The target was an anti-sigma factor antagonist from Streptomyces, and the binder was a nanobody. The site centred on a strand near the start of the target chain, together with the face of a neighbouring helix.

Target sequence: MTPIHDADRPARRLRAEQRTAAGIRVVSLHGEIDHNAKDLLRKALGPYDARPAHIVADLGGVTFLDSSGISVFIAAHQQIADAGGWLRIAAPQEAVREVLRLVTVDSVIACYPTLEQALSG

Starting nanobody: DVQLVESGGGLVNPGGSLRLSCAASGRTISGYTMGWFRQAPGKEREFVVAIDNNGETADAVSLEGRFTISRDNAKNTVYLQINSLRPEDTAVYYCASRRSDPYNFHYGPGYFDYWGQGTLVTVSS

This is the structural model for those sequences.
């Protein structure tokens, strides 16, 4: 039996898409946020330009989040706030939501159960 | 139903630019979200960019903003501008469509209903 390559497994490698909705940049994240995802995640949540950045990170497709990803979210939150903007988290799945709660990220970065709620703010 | 025909593919040098077109027929695209996907040999079809009926765009973060979509509803056509071409951009590029939904941020290929046959872009080394 040939071993399954990581590329053959669904939704493992982080993918990110971005769009603007009503002046808010929505970053949709899919897959696992681990050490290997750090560079793409930083790129997805940046750059922090001179205009205030209003960013919603949609975690609806995220199946795993570890301390590497948490560090990136915290750093991005601070950098966006320093630029006069804000970062919100939307639609974390149950396991990811529990991680965010246990490490108290949800007391630093506003978390919303749905994308619609995060956009309404 | 919508029929989609891509054009403008070819051989280009690294660092160059290329503009692809997607002509739609059978139905106006005005109520549709139009997208571009690509498939390199041996790889899965991947999302590149999309534009909804209001002109709002979405793009894959990994492509670093080098790909820009636009639409011309009067000509029933969408365009893909590719800048700073790299050899890894070599792929068949596909135009696709779905009915617009402003709260649907799913850009996997399975969320698009109509597809063109594709146009090949080859970036030389």
């Amino acid at each position: 039996m040939t071993p399954i390559h990581d590329a053959d497994r669904p939704a493992r490698r982080l993918r990110a898409e971005q769009r603007t909705a009503a002046g808010i940049r929505v970053v949709s994240l899919h897959g696992e946020i681990d050490h290997n995802a750090k560079d793409l995640l930083r790129k997805a949540l940046g750059p922090y330009d001179a205009r205030p950045a209003h960013i919603v990170a949609d975690l609806g497709g995220v199946t795993f989040l570890d301390s590497s990803g948490i560090s990136v979210f915290i750093a991005a939150h601070q950098q966006i706030a320093d630029a006069g903007g804000w970062l919100r988290i939307a639609a974390p799945q149950e396991a990811v939501r529990e991680v965010l709660r246990l490490v108290t990220v949800d007391s630093v970065i506003a978390c919303y159960p749905t994308l619609e709620q995060a956009l309404s703010g | 139903d919508v029929q989609l025909v891509e054009s403008g593919g070819g051989l280009v040098n690294p660092g160059g630019s290329l503009r692809l077109s997607c002509a739609a027929s059978g139905r106006t695209i005005s109520g549709y979200t139009m997208g571009w996907f690509r498939q390199a040999p041996g790889k899965e079809r991947e999302f590149v960019v999309a534009i909804d009926n209001n002109g709002e765009t979405a793009d894959a973060v990994s492509l670093e903003g080098r790909f820009t979509i636009s639409r011309d509803n009067a000509k029933n056509t969408v365009y893909l501008q590719i800048n700073s071409l790299r050899p890894e951009d070599t792929a068949v590029y596909y135009c696709a469509s779905r009915r617009s939904d402003p709260y649907n941020f799913h850009y996997g290929p399975g969320y698009f209903d109509y597809w063109g046959q594709g146009t090949l872009v080859t970036v030389s080394s």

All structures and outcomes here came from comparing computer predictions, and none was measured. Residues are numbered sequentially along each chain, without an antibody numbering scheme.

In the starting model, the nanobody's D59, in CDR2, and V61, in the framework, formed backbone hydrogen bonds with target Q18 and A16, respectively. V61 also nestled against L40, K43 and A44 of the target helix, where binder E64 made a salt bridge to K43. Binder F47 rested on target E17, while binder D52, A58, F105 and Y107 gathered around target R19. Each round changed the parent sequence, meaning the best design up to that point, and was judged against it.

Round 1 combined E56W and D59E in CDR2. E56 had only grazed target R19 and T20, whereas D59 had lain against target Q18 and formed a hydrogen bond to it beyond the backbone pairing. The variant ranked far lower, and the model could not place it reliably on the target. A bulky tryptophan or a lengthened acid might each have disturbed the fit, but the pair did not reveal which.

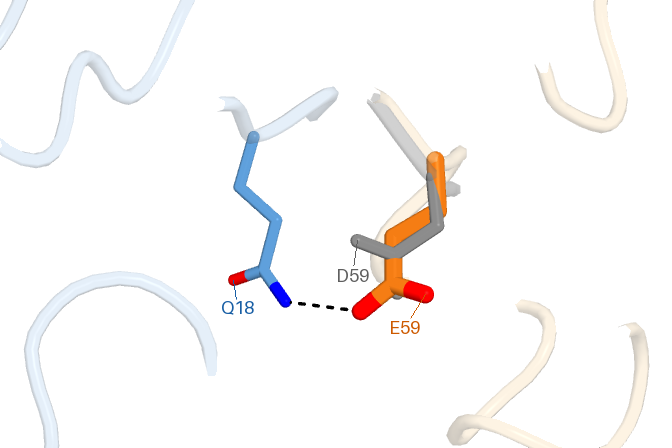
D59E beside target Q18, with the old side chain in gray, the new one in orange and the target residue in blue. These views use one predicted model apiece and draw its polar contacts as dashes; the text follows the consensus of the predictions, so the two can differ.

Round 2 tried E56D along with D101S and Y107F in CDR3. E56 had sat at the fringe of the site, D101 had no lasting target contact, and Y107 had leaned on target E17 while hydrogen bonding to R19. The modelled interface improved, making this the parent sequence. D56 brushed target T20, S101 stayed clear, and F107 lay against target R19. The tyrosine's hydrogen bond was apparently dispensable, although no single substitution could be credited with the gain.

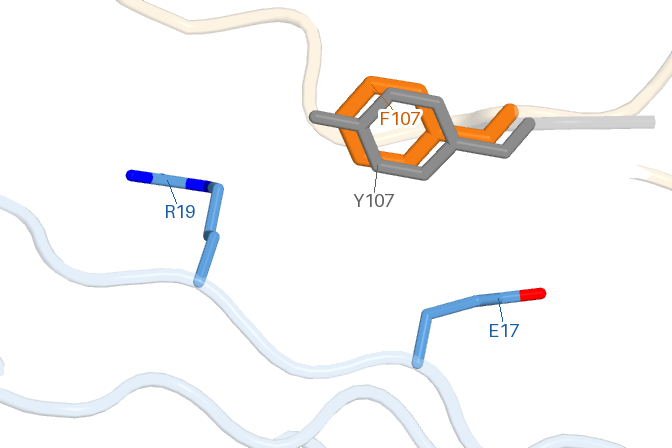
Y107F with target E17 and R19.

In round 3, A58L enlarged a CDR2 residue whose methyl group had rested against target R19. The modelled interface deteriorated sharply, leaving no dependable binding arrangement. Since this was the only substitution, the likely explanation was that leucine needed more room than the space beside the target strand offered.

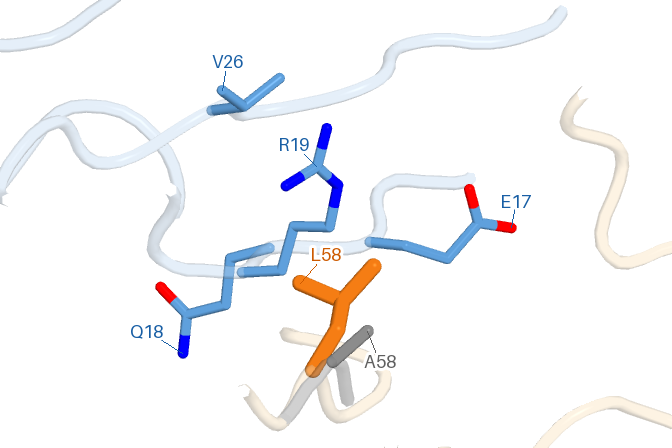
A58L laid onto the parent's pose, with target E17, Q18, R19 and V26.

Round 4 introduced N53W at a CDR2 position with no consistent target contact. The ranking was essentially unchanged, and the parent sequence stayed. Tryptophan found no partner either, suggesting that its large ring was simply out of reach of the target.

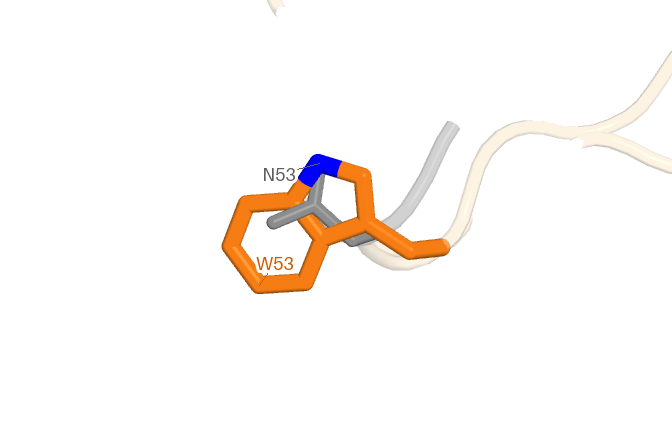
N53W, with no target residue near enough to be drawn.

Round 5 joined N53W to D56E and F105Y. N53 had been clear of the target, D56 had skimmed its T20, and F105 in CDR3 had pressed against its R19 and L115. This combination ranked lower and was dropped. W53 again made no steady contact, Y105 kept the phenylalanine's partners, and E56 gained a salt bridge to target R19. The contacts did not explain the decline, but they showed that a new salt bridge need not mean a better design.

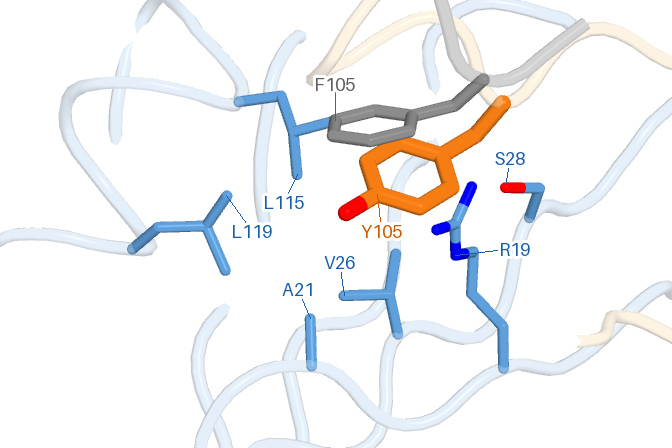
F105Y among target residues including R19, V26 and L115.

The neighbouring substitutions T57Q and A58W made up round 6. T57 had lightly touched target Q18, R19 and T20, and A58 had sat against R19. The design fell far below the parent sequence in rank and had no trustworthy placement. Crowding by tryptophan would fit the earlier leucine result, though the glutamine might also have contributed.

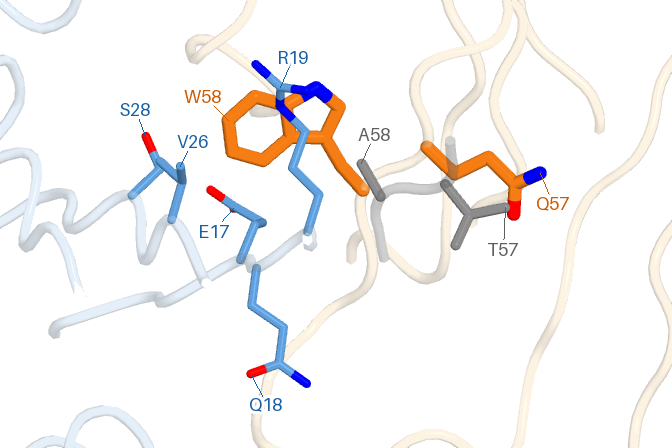
A58W and T57Q with target E17, Q18, R19, V26 and S28.

Round 7 paired A58E with D59Y, replacing the alanine next to target R19 and the aspartate bonded to target Q18. A large deterioration of the modelled interface followed, with no convincing complex predicted. Glutamate could in principle have paired with the arginine, but its size, the loss of the aspartate, or both probably outweighed any attraction.

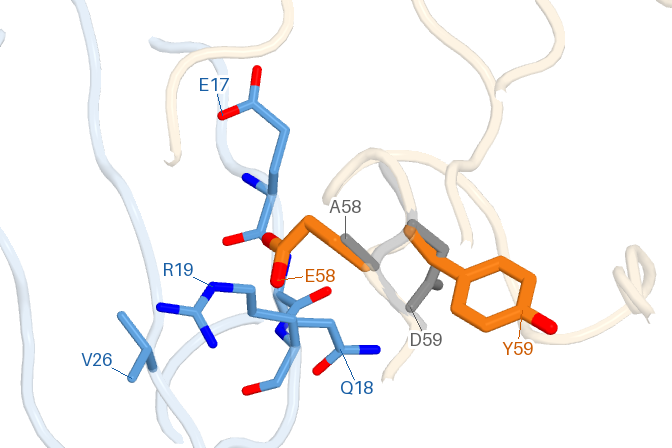
D59Y and A58E laid onto the parent's pose, with target E17, Q18, R19 and V26.

Round 8 made D56T and T57V, where the old residues had only glancing contacts, D56 with target T20 and T57 with target Q18 through T20. The variant ranked much lower, and its position on the target was uncertain. Such faint contacts hardly accounted for the loss. Removing a charge and making the adjacent residue hydrophobic may instead have altered the shape of CDR2.

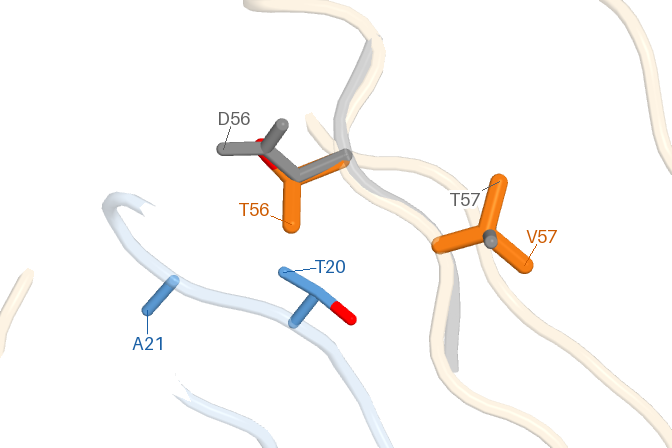
D56T and T57V laid onto the parent's pose, near target T20 and A21.

In round 9, T57Y accompanied F105P. The threonine had skimmed the target strand, and the phenylalanine had lain on target R19 and L115. The ranking held about level, so neither substitution was kept. Y57 grazed target Q18 and R19, while P105 just reached target S28 and D58. A large ring at binder position 105 thus seemed unnecessary, unless the new tyrosine had offset its loss.

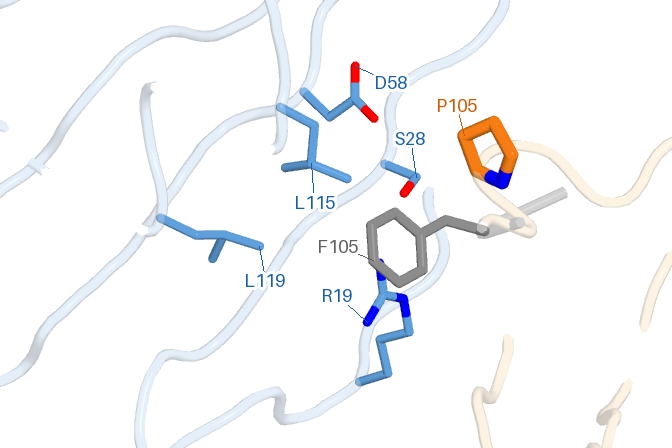
F105P with target R19, S28, D58, L115 and L119.

Round 10 tested D59V alone, at the residue that had hydrogen bonded to target Q18. The modelled interface deteriorated severely, and no reliable docking emerged. Valine generally suits strands, but its side chain cannot form hydrogen bonds, so the result suggested that this position supplied more than a backbone.

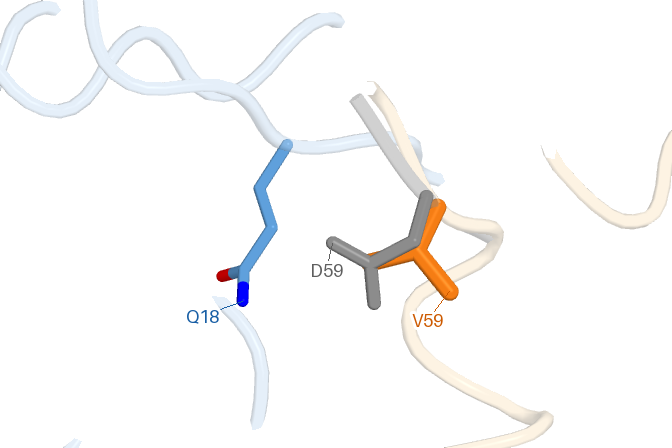
D59V beside target Q18.

Round 11 placed A58I at the alanine's contact with target R19. It ranked far lower, without a credible position on the target. Isoleucine branches closer to the backbone than leucine does, yet both fared badly, pointing to bulk as the shared problem.

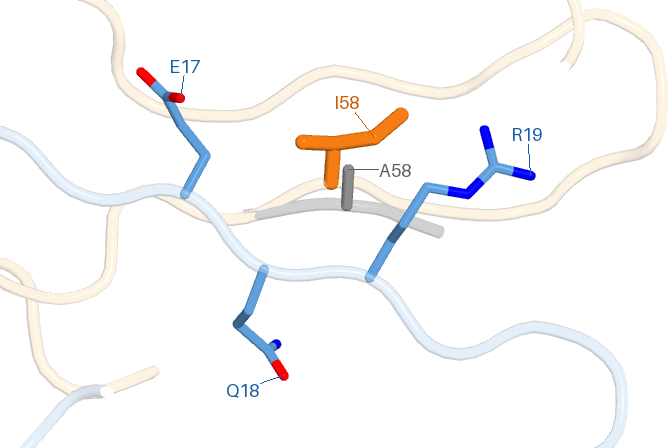
A58I with target E17, Q18 and R19.

Round 12 brought together D56N and Y103N. D56 had been in marginal contact with target T20, and Y103 in CDR3 had no regular partner. The variant ranked higher and became the parent sequence. The nanobody shifted on the target: N56 had no steady contact, N103 brushed target E116, and A58 no longer rested on target R19. The benefit may have come from this repositioning, since the individual contacts offered little explanation and neither substitution was tested alone.

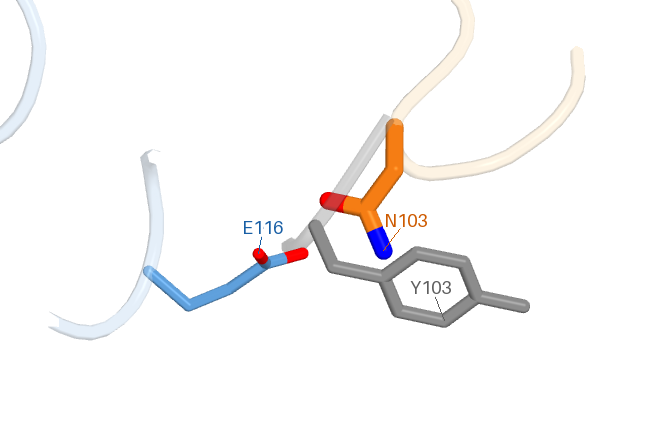
Y103N near target E116.

In round 13, D59K reversed the charge of the residue that lay against target Q18 and hydrogen bonded to it. The result ranked far below the parent sequence. In a shifted pose, K59 preserved the backbone pairing but lost both the additional hydrogen bond and the close packing. This again implied that the aspartate side chain mattered.

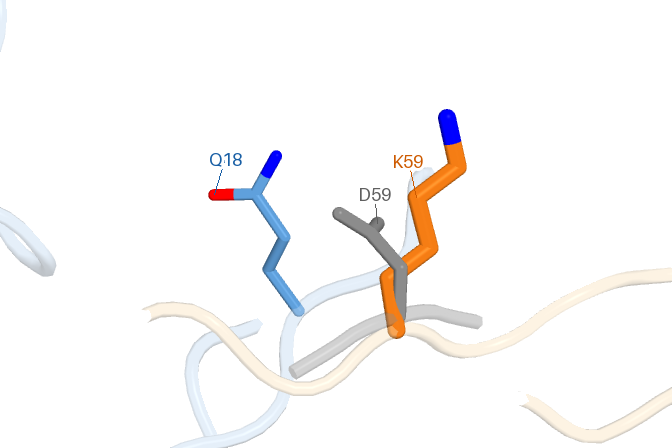
D59K beside target Q18.

Round 14 made the single substitution F105H, changing the ring that had contacted target R19 and L115. The modelled interface improved, and the histidine was carried forward. H105 stayed against R19 but let go of L115, and the nanobody moved so that its framework E44 met target D6. A smaller, more polar ring may have suited the arginine's surroundings and allowed that adjustment.

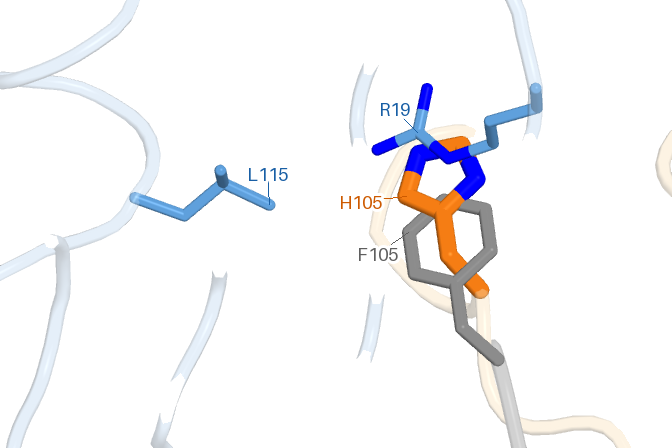
F105H with target R19 and L115.

Round 15 combined D59Q and F107L. D59 had retained its bonds to target Q18, while F107 had by then settled against target E17. The pair ranked lower and was not adopted. L107 still contacted E17, but Q59 kept only the backbone bond to Q18. Losing the aspartate was a plausible cause given the earlier rounds, although a cost from the leucine could not be excluded.

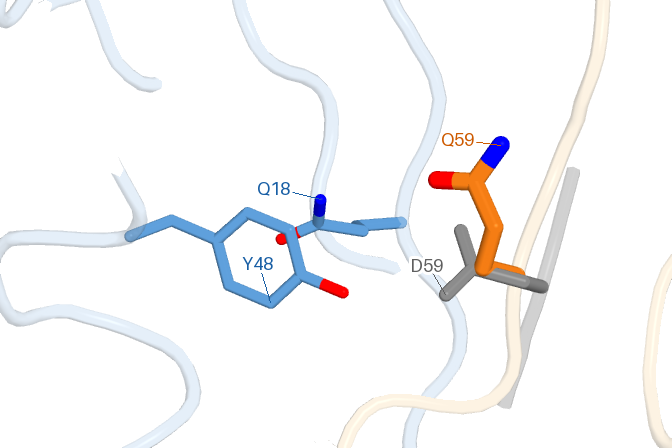
D59Q with target Q18 and Y48.

The best design was the one from round 14. It carried E56N, D101S, Y103N, F105H and Y107F relative to the start, ranked far higher than that design, and had a confidently predicted interface.

Final nanobody: DVQLVESGGGLVNPGGSLRLSCAASGRTISGYTMGWFRQAPGKEREFVVAIDNNGNTADAVSLEGRFTISRDNAKNTVYLQINSLRPEDTAVYYCASRRSSPNNHHFGPGYFDYWGQGTLVTVSS

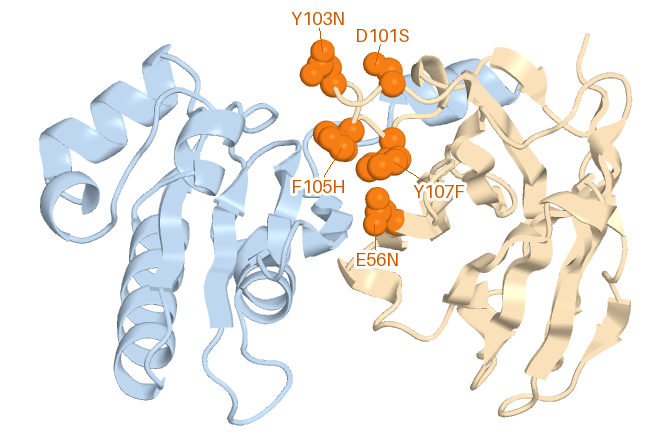
The whole final complex, with the target in pale blue, the binder in pale orange and side chains that differ from the start as orange spheres.

Overall, the predictions favored a binder that paired its backbone with the target strand at A16 and Q18. Binder position 59 called for aspartate, short and able to accept a hydrogen bond, and position 58 for the small alanine. The framework supplied much of the remaining interface: hydrophobic V61 between the target's strand and helix, acidic E64 at target K43, aromatic F47 on target E17, and G42 and E44 at target R9 and D6. Those framework positions were never varied, so their preferences remained untested.

In CDR3, the predictions favored histidine at 105 against target R19. The best design also had phenylalanine at 107 against target E17 and small, neutral polar residues at 56, 101 and 103, though these arrived only in combinations. The clearest things to avoid were added bulk at 58 and replacement of D59, along with the pairing of D56T and T57V.